# Antibody Fv variants against Group-specific protein

The site on Group-specific protein poses a mixed chemical problem. Its helices expose aromatic and aliphatic side chains, while lysines and acidic residues lie alongside them and in the neighbouring loops. A binder has to cover the nonpolar surface while accommodating charges of both signs.

Target sequence: MQSTEAHMKEKQRREKIEIIFSHRVKGENFFHGYSYKWKNIVYQNYNRIQQKELEIEQLISKMEKEGIRFTQHRSLIHYPVIDFVKYIAKIYKEPLEIK

Starting Fv: VH: EVQLVQSGAEVKKPGASVKVSCKASGYTFTNYEIHWVRQAPGQGLEWIGGILPLLDRIKYRRKFQGRVTMTADTSTSTVYMELSSLRSEDTAVYYCTRPRGPDPLSPPAYWGQGTLVTVSS VL: DVQVTQSPSSLSASVGDRVTITCRSSQSWSFESLKKRFSWYLHKPGKAPQLLIYGASTRASGVPDRFSGSGSGTDFTLTISSLQPEDFATYYCLQREYGSATFGQGTKVEIK

The two are predicted to dock like this:
């Protein structure tokens, strides 16, 4: 019984992660390279964004420090990033105010 | 030079619709939001909604949701705002405005000349 | 939805007076987090609004030194150090959000 419950929880967790990373936002072409790279940076920092500990501008700066390059003016990167953060919050059914 | 040129004054009856245009020039049209702001007689400035043409990304003030539609035509660098089911309290001067910069928290800085919309029986 | 409360709604003043107008955000964030979102406008009948201050304290190009902006916590202040005849107008603060904006109610500055 516990083993079956643990397997179902793990399956549900992985399914949510797959749904999140499969999601497309308008402006994905604003990033060079594989989309999973910038999406992973957002995902790994989502709790800090959700808890208002990190601003979107700081998250974009982290992307740059980790080697993500942009195809658009840096100011426009906020839009796809904000929309992806909102989608994560939607999937986890969590309140979100973006700082 | 950044310019926003709006369509002319309109007189409408209650229940009709109005569509106001805003033709932009002097900058990369798709990279900046265009916002609509109105002022009714004796009232303050009221934000109606905004659009980023590059992404067709649109947001409306909640009180206008369902009555307002904003569209952008990139071939003519023109934004349109259509307000339906007009009431007398919709009588106002309507402005289009572009932010100072392309960042999403940039404040409105360039303004159209305004379009008077009068709703009367 | 963000609310922005502006006071006073009107005031009477003479040329040379120091005028202070205040806006308060309904968001209980720090001043440092809010300041980039706040701007001030001058509006005269028959003319489009004019941006005076952005980022809470930065004067827009061509705006005279007598206009200054400041703030603390959720409160933002526009100060006119010595009122001039051309300054009799209605003033608005504006708070930006991602994709939207909220004006304060306005402050009409009238000649005494």
């Amino acid at each position: 019984m516990q083993s079956t419950e643990a397997h179902m929880k793990e399956k549900q967790r992985r399914e949510k992660i797959e749904i999140i990373f499969s999601h497309r936002v308008k402006g994905e072409n604003f990033f060079h390279g594989y989309s999973y790279k910038w999406k992973n940076i957002v995902y790994q920092n989502y709790n800090r964004i959700q808890q208002k500990e990190l601003e979107i501008e700081q998250l974009i700066s982290k992307m740059e420090k980790e080697g993500i390059r942009f195809t658009q003016h840096r100011s426009l990167i906020h839009y796809p990033v904000i929309d992806f953060v909102k989608y994560i919050a939607k999937i986890y059914k969590e309140p979100l105010e973006i700082k | 030079e950044v310019q926003l040129v709006q369509s002319g004054a309109e007189v409408k009856k209650p229940g009709a619709s109005v569509k106001v245009s805003c033709k932009a020039s002097g900058y990369t049209f798709t990279n900046y939001e265009i916002h609509w702001v109105r002022q009714a007689p004796g009232q303050g400035l009221e934000w109606i909604g905004g659009i980023l043409p590059l992404l067709d990304r649109i947001k409306y003030r909640r009180k206008f949701q369902g009555r307002v539609t904003m569209t952008a035509d990139t071939s003519t660098s023109t934004v349109y705002m259509e307000l339906s089911s007009l009431r007398s309290e919709d009588t106002a001067v309507y402005y289009c405005t572009r932010p100072r910069g392309p960042d999403p928290l940039s404040p409105p800085a360039y303004w159209g000349q305004g379009t008077l919309v009068t709703v009367s029986s | 939805d963000v609310q922005v409360t502006q006071s006073p709604s009107s005031l009477s003043a003479s040329v040379g007076d120091r005028v202070t107008i205040t806006c308060r955000s309904s968001q209980s964030w720090s001043f440092e987090s809010l300041k980039k979102r706040f701007s001030w406008y001058l509006h005269k009948p028959g003319k489009a609004p004019q941006l005076l201050i952005y980022g809470a304290s930065t004067r827009a190009s061509g705006v005279p030194d007598r206009f200054s902006g400041s703030g603390s916590g959720t409160d933002f202040t526009l100060t006119i150090s010595s009122l001039q005849p051309e300054d009799f107008a209605t003033y608005y603060c504006l708070q930006r959000e991602y994709g939207s904006a909220t004006f304060g109610q306005g402050t009409k500055v009238e000649i005494k």

Structures and outcomes alike are computed rather than measured, so each verdict on binding is a prediction from a modelled interface. HC and LC mark the binder's heavy and light chains, each numbered sequentially rather than by an antibody scheme. Every variant is made from, and compared with, the working design, meaning the best one so far.

## LC Ser33 to Asp

The bottom line on LC Ser33 to Asp is improved predicted binding. In CDR-L1, the serine lies against target Lys99 and hydrogen bonds to it. Aspartate stays against that lysine and forms a salt bridge, which appears to outweigh the cost of approaching the like charge of target Glu55. The mutation enters the working design.

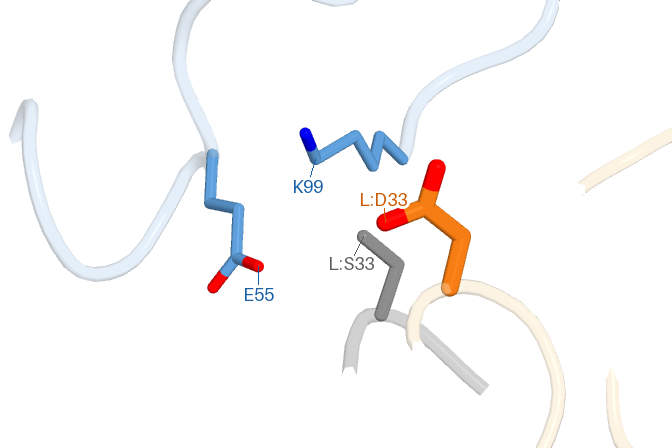
LC Ser33 to Asp, with the old side chain in gray, the new one in orange, and target Glu55 and Lys99 in blue. Each close-up shows one of several predicted models, with close polar atoms joined by dashes; only those that persist from model to model count as bonds in the text.

## HC Leu52 to Lys

Our model suggests that HC Leu52 to Lys severely hinders recognition of the target. Both side chains at this CDR-H2 position rest against target Tyr79, but the variant loses the contact between HC Asn31 and target Leu76. Lysine probably also pays for bringing a charge into a partly sheltered spot with no acidic partner on the target.

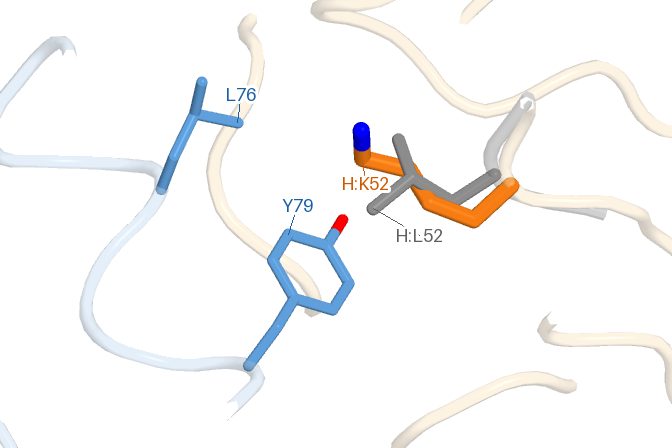
HC Leu52 to Lys, shown with target Leu76 and Tyr79.

## HC Leu54 to Trp

With HC Leu54 to Trp, the binder's predicted hold on the target loosens sharply. This CDR-H2 leucine sits against target Phe30. The indole may be too bulky for the space, but the model cannot place it reliably, so the contacts offer no firm explanation.

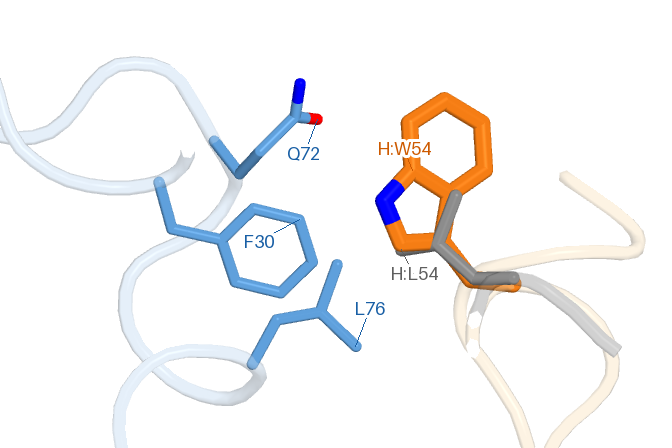
HC Leu54 to Trp, shown with target Phe30, Gln72 and Leu76.

## HC Leu52 to Gly

Binding-wise, the HC Leu52 to Gly variant is predicted to be badly impaired. Glycine has no side chain to lay against target Tyr79. Packing also disappears between HC Glu33 and that tyrosine, HC Asn31 and target Leu76, and HC Leu55 and target Lys26. New contacts from HC Pro53 and HC Asp56 do not compensate, suggesting that the leucine both covers the tyrosine and supports its own neighbours.

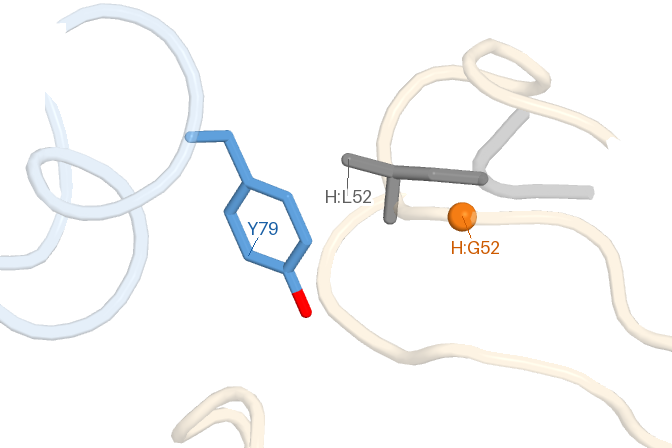
HC Leu52 to Gly, shown with target Tyr79.

## LC Trp29 to Ala

For the LC Trp29 to Ala variant, computed affinity falls far below that of the working design. The CDR-L1 tryptophan spans target Lys52, Glu97 and Lys99 and hydrogen bonds to the glutamate, whereas alanine makes no lasting contact. Nearby residues find new contacts, but LC Arg37 loses its hydrogen bond to the backbone of target Ile98. A broad indole likely suits the long hydrocarbon stems of these charged residues.

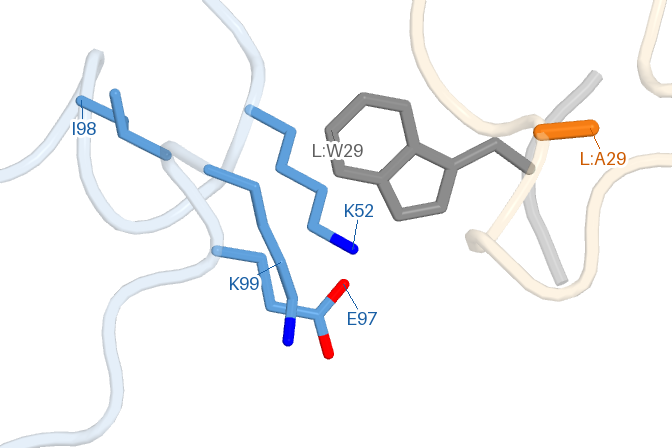
LC Trp29 to Ala, shown with target Lys52, Glu97, Ile98 and Lys99.

## HC Leu55 to Tyr

HC Leu55 to Tyr, in CDR-H2, is expected to weaken binding to the target. Tyrosine meets the same target residues as leucine: Lys26, Phe30 and Tyr79. However, the backbone hydrogen bond between HC Asp56 and target Lys26 is lost, as is the contact of HC Pro104 with target Tyr79. Fitting the larger ring may displace these other residues.

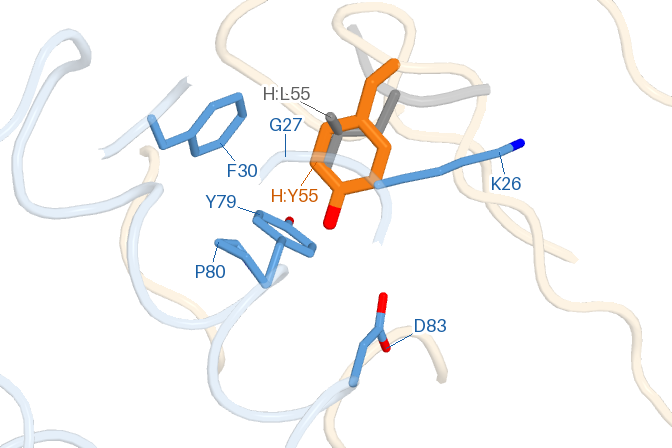
HC Leu55 to Tyr, shown with target residues including Lys26, Phe30 and Tyr79.

## LC Trp29 to Ser

The verdict on LC Trp29 to Ser is much poorer predicted binding. Serine keeps none of the tryptophan's contacts with target Lys52, Glu97 and Lys99. LC Tyr98 now leans on Lys99, while LC Asp33 ceases to. As the small polar residue fails like alanine, the missing indole is the likely cause in both cases.

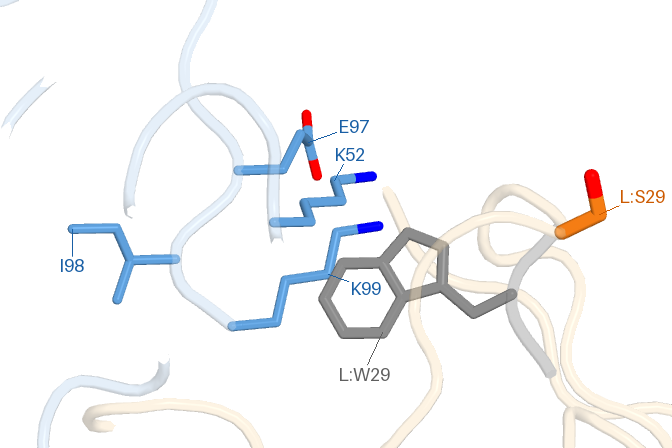
LC Trp29 to Ser, shown with target Lys52, Glu97, Ile98 and Lys99.

## LC Asp33 to Gly

Modelling suggests that LC Asp33 to Gly hinders recognition of the target. The salt bridge to target Lys99 disappears, and glycine only grazes that residue. Aspartate thus outranks both serine and glycine, which supports the idea that charge pairing is what helps here.

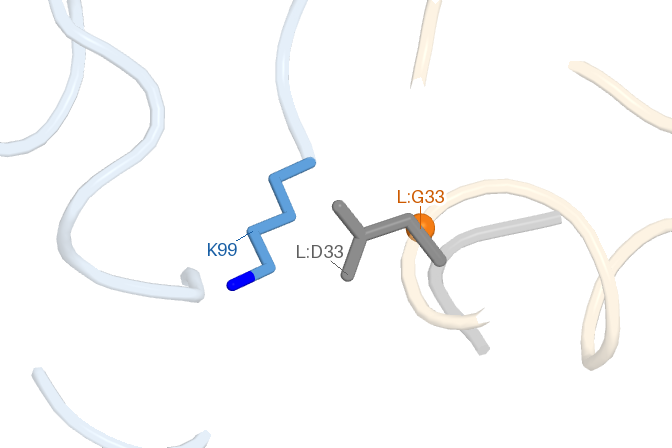
LC Asp33 to Gly, shown with target Lys99.

## HC Pro102 to Met

With HC Pro102 to Met, the modelled hold on the target tightens. The CDR-H3 proline contacts target Ser75, whereas methionine reaches target His73 and Leu76. Its long, flexible side chain plausibly buries more nonpolar surface against a ring and a leucine than proline can against a serine. The mutation joins LC Asp33 in the working design.

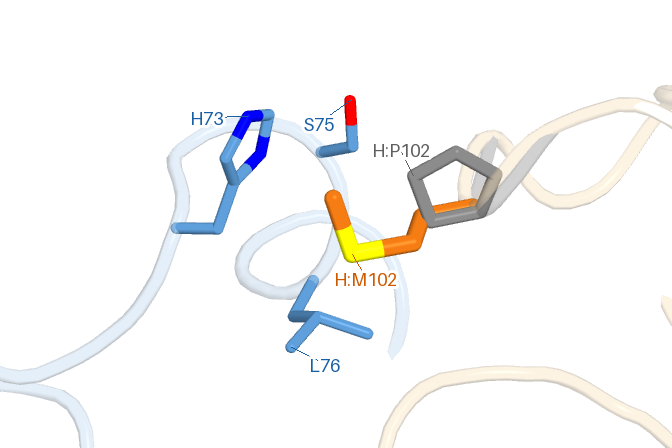
HC Pro102 to Met, shown with target His73, Ser75 and Leu76.

## LC Arg37 to Tyr

In terms of predicted binding, the LC Arg37 to Tyr variant is greatly impaired. The CDR-L1 arginine hydrogen bonds to the backbone of target Ile98, while tyrosine merely brushes target Lys99. That lysine also loses its salt bridge with LC Asp33 and the hydrogen bond from LC Tyr98 to its backbone. A new contact between LC Phe31 and target Lys52 does not make up the difference. Arginine seems to position the end of the target chain for several partners.

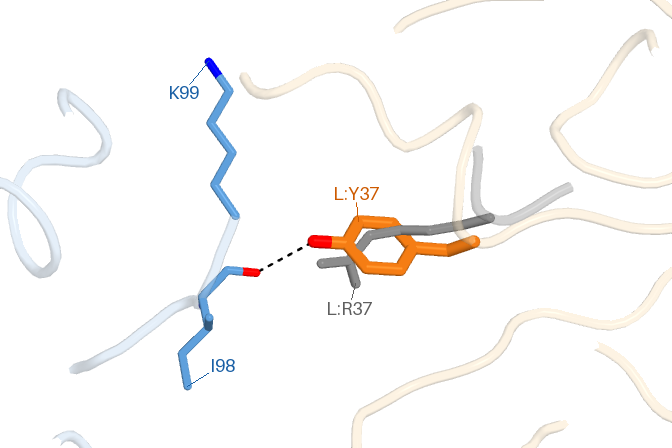
LC Arg37 to Tyr, shown with target Ile98 and Lys99.

## HC Asn31 to Val

For the HC Asn31 to Val variant, predicted affinity drops relative to the working design. Either residue at this CDR-H1 position touches target Leu76, so the local contacts do not explain the result. Elsewhere, LC Tyr98 loses its hydrogen bond to the backbone of target Lys99. Facing a leucine with a more hydrophobic residue does not guarantee a gain.

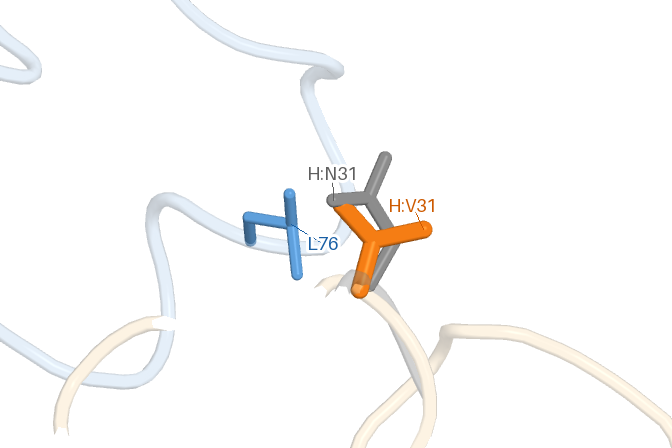
HC Asn31 to Val, shown with target Leu76.

## HC Arg57 to Phe

HC Arg57 to Phe, in CDR-H2, greatly weakens computed binding. Phenylalanine still lies against target Tyr79 but cannot replace the salt bridge to target Asp83. The polar links from LC Asp33 and LC Tyr98 to target Lys99 also go. Arginine's ion pair appears to be worth more than any relief from the nearby positive charge of target Lys86.

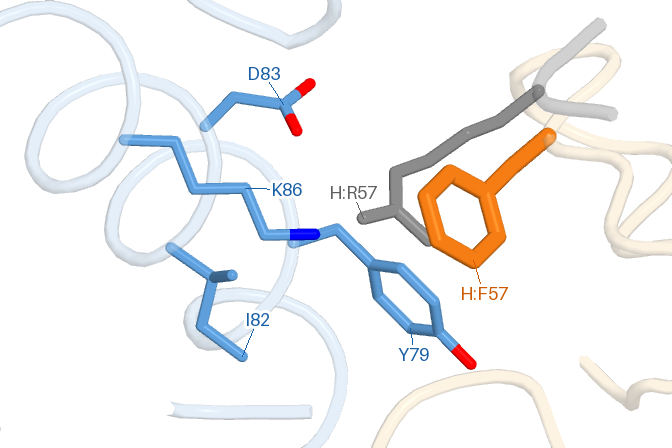
HC Arg57 to Phe, shown with target Tyr79, Ile82, Asp83 and Lys86.

## HC Asp56 to Ile

The upshot of HC Asp56 to Ile is poorer predicted binding. Both residues make the same backbone hydrogen bond with target Lys26, leaving the contacts uninformative. One possibility is that aspartate suits the shape or water exposure of CDR-H2 better than a hydrophobic, beta-branched residue does.

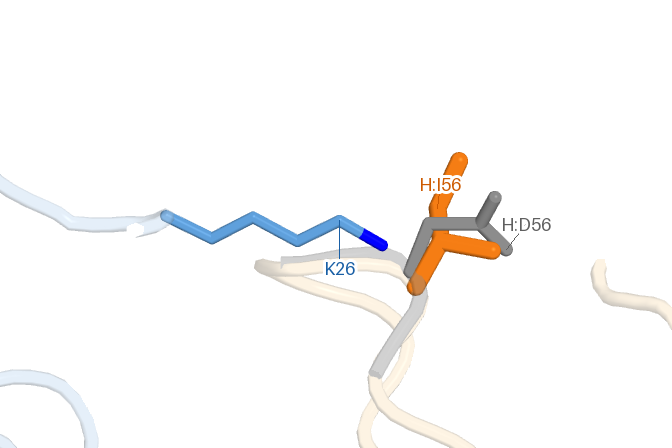
HC Asp56 to Ile, shown with target Lys26.

## HC Pro104 to Leu

Our model indicates that HC Pro104 to Leu hampers recognition of the target. The CDR-H3 proline nestles against target His78 and Tyr79. Leucine keeps the histidine but trades the tyrosine for target Ile82. Although HC Met102 gains contacts with target Ser75 and His78, proline's rigidity and its fit against the tyrosine may matter more.

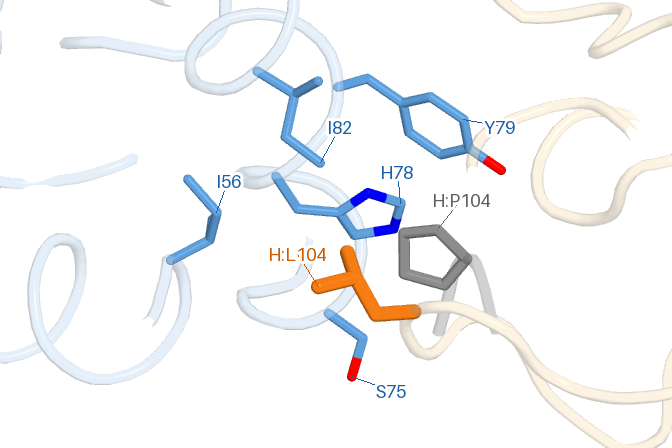
HC Pro104 to Leu, shown with target residues including His78, Tyr79 and Ile82.

## HC Leu54 to Lys

With HC Leu54 to Lys, the binder's grip is predicted to loosen. Lysine retains the contact with target Phe30, adds target Gln72 and Leu76, and hydrogen bonds to the glutamine. These gains do not account for the outcome, which may reflect the cost of drawing a charge partly out of water. Together with the tryptophan variant, this points to a preference for a medium-sized nonpolar residue.

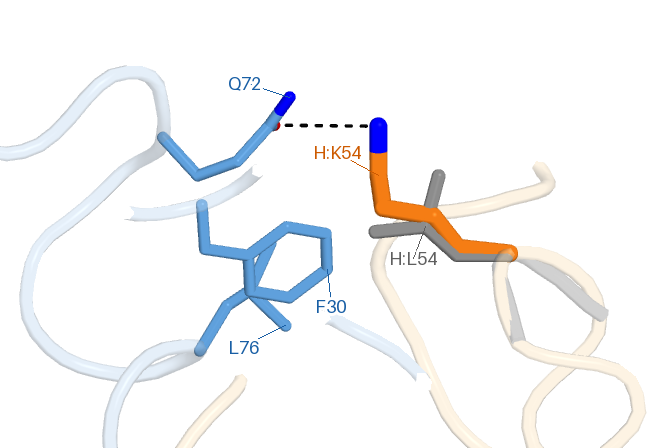
HC Leu54 to Lys, shown with target Phe30, Gln72 and Leu76.

## HC Asp103 to Asn and HC Leu105 to Phe

Binding-wise, the variant combining HC Asp103 to Asn and HC Leu105 to Phe is predicted to be improved. Both lie in CDR-H3. The aspartate only skims target Ser75, and asparagine does the same with target Ser75 and Tyr79. Phenylalanine settles against target Ile82, whereas leucine has no consistent partner.

LC Tyr98 also shifts from target Ile98 and Lys99 to the helix, where it hydrogen bonds to target Asp83 and the backbone of target Tyr79. Fuller coverage of the helix may explain the gain, but neither mutation is tested alone, so neither can take the credit. Both enter the working design.

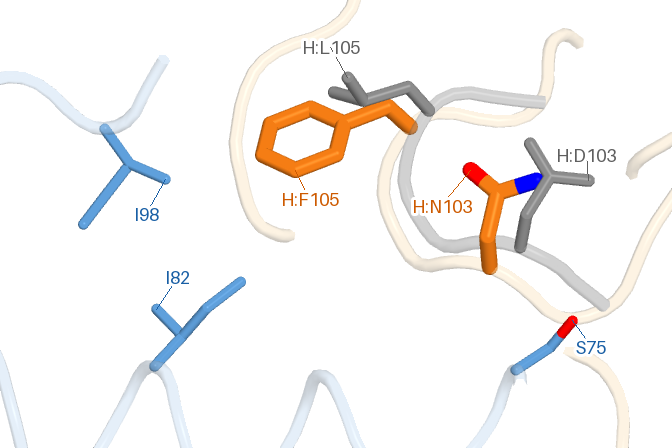
HC Asp103 to Asn and HC Leu105 to Phe, shown with target Ser75, Ile82 and Ile98.

## HC Leu52 to Tyr and HC Phe105 to Trp

For the variant pairing HC Leu52 to Tyr with HC Phe105 to Trp, expected affinity falls steeply relative to the working design. The tyrosine keeps target Tyr79 and adds target Leu76, while the tryptophan leaves target Ile82 for Ile98. HC Leu55 picks up target Gly27, but HC Asn31 parts from target Leu76 and HC Arg57 from target Tyr79. Crowding by the larger rings is plausible, though their effects cannot be separated.

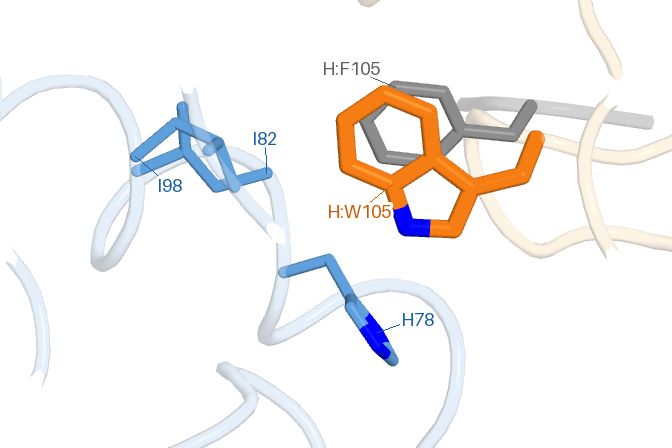
HC Phe105 to Trp, shown with target His78, Ile82 and Ile98.

## LC Tyr98 to Val

LC Tyr98 to Val, in CDR-L3, weakens modelled binding to the target. Tyrosine lies along target Tyr79, Ile82, Asp83 and Lys86, hydrogen bonding to the aspartate and to the Tyr79 backbone. Valine retains only the packing against target Tyr79 and Ile82. The position likely benefits from both the ring's reach and its hydroxyl.

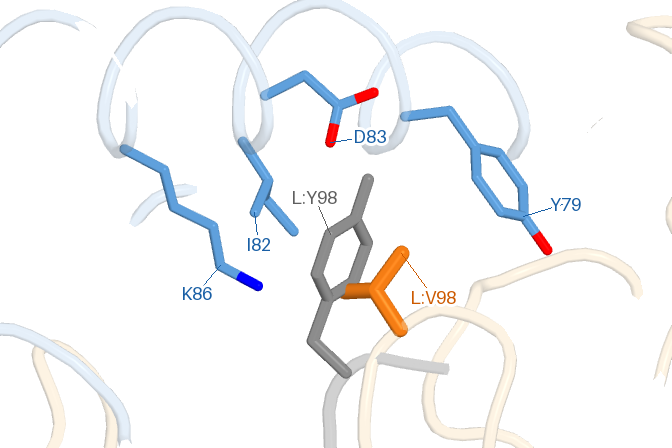
LC Tyr98 to Val, shown with target Tyr79, Ile82, Asp83 and Lys86.

## The resulting design

The best design overall carries LC Ser33 to Asp, HC Pro102 to Met, HC Asp103 to Asn and HC Leu105 to Phe. Its predicted binding is far better than that of the starting Fv, and its interface is modelled with confidence.

Final Fv: VH: EVQLVQSGAEVKKPGASVKVSCKASGYTFTNYEIHWVRQAPGQGLEWIGGILPLLDRIKYRRKFQGRVTMTADTSTSTVYMELSSLRSEDTAVYYCTRPRGMNPFSPPAYWGQGTLVTVSS VL: DVQVTQSPSSLSASVGDRVTITCRSSQSWSFEDLKKRFSWYLHKPGKAPQLLIYGASTRASGVPDRFSGSGSGTDFTLTISSLQPEDFATYYCLQREYGSATFGQGTKVEIK

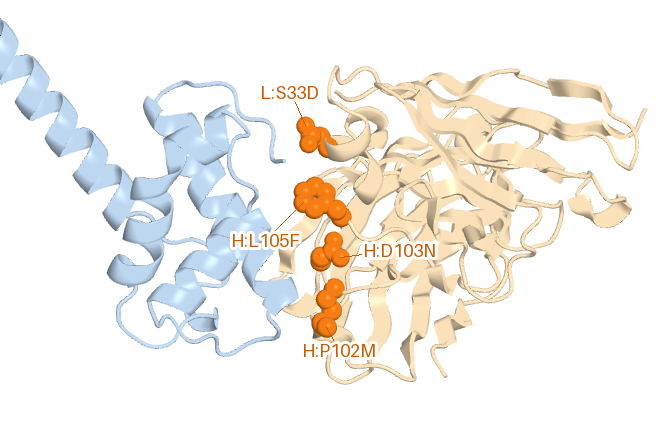
The whole final complex, with the target in pale blue, the binder in pale orange, and side chains that differ from the start as orange spheres.

## What this target wants from a binder

On the helical surface, the predictions favor closely fitted nonpolar side chains. Leucines at HC 52, 54 and 55 cover target Tyr79 and Phe30, HC Met102 reaches target His73 and Leu76, and HC Pro104 meets target His78 and Tyr79. HC Phe105, favored together with HC Asn103, covers target Ile82. Target Asp83 is best served by a salt bridge from HC Arg57 and a hydrogen bond from LC Tyr98.

At the end of the target chain, they favor a broad aromatic, a hydrogen bond donor and an acid: LC Trp29 across target Glu97 to Lys99, LC Arg37 at the backbone of target Ile98, and LC Asp33 opposite target Lys99.

The predictions argue against lysine at HC 52 or 54, larger rings at HC 54 or 55, small residues at HC 52 or LC 29, and aromatic replacements for either arginine. They also favor leaving HC Asn31 and HC Asp56 polar, since the hydrophobic replacements tried there add no contact and rank lower.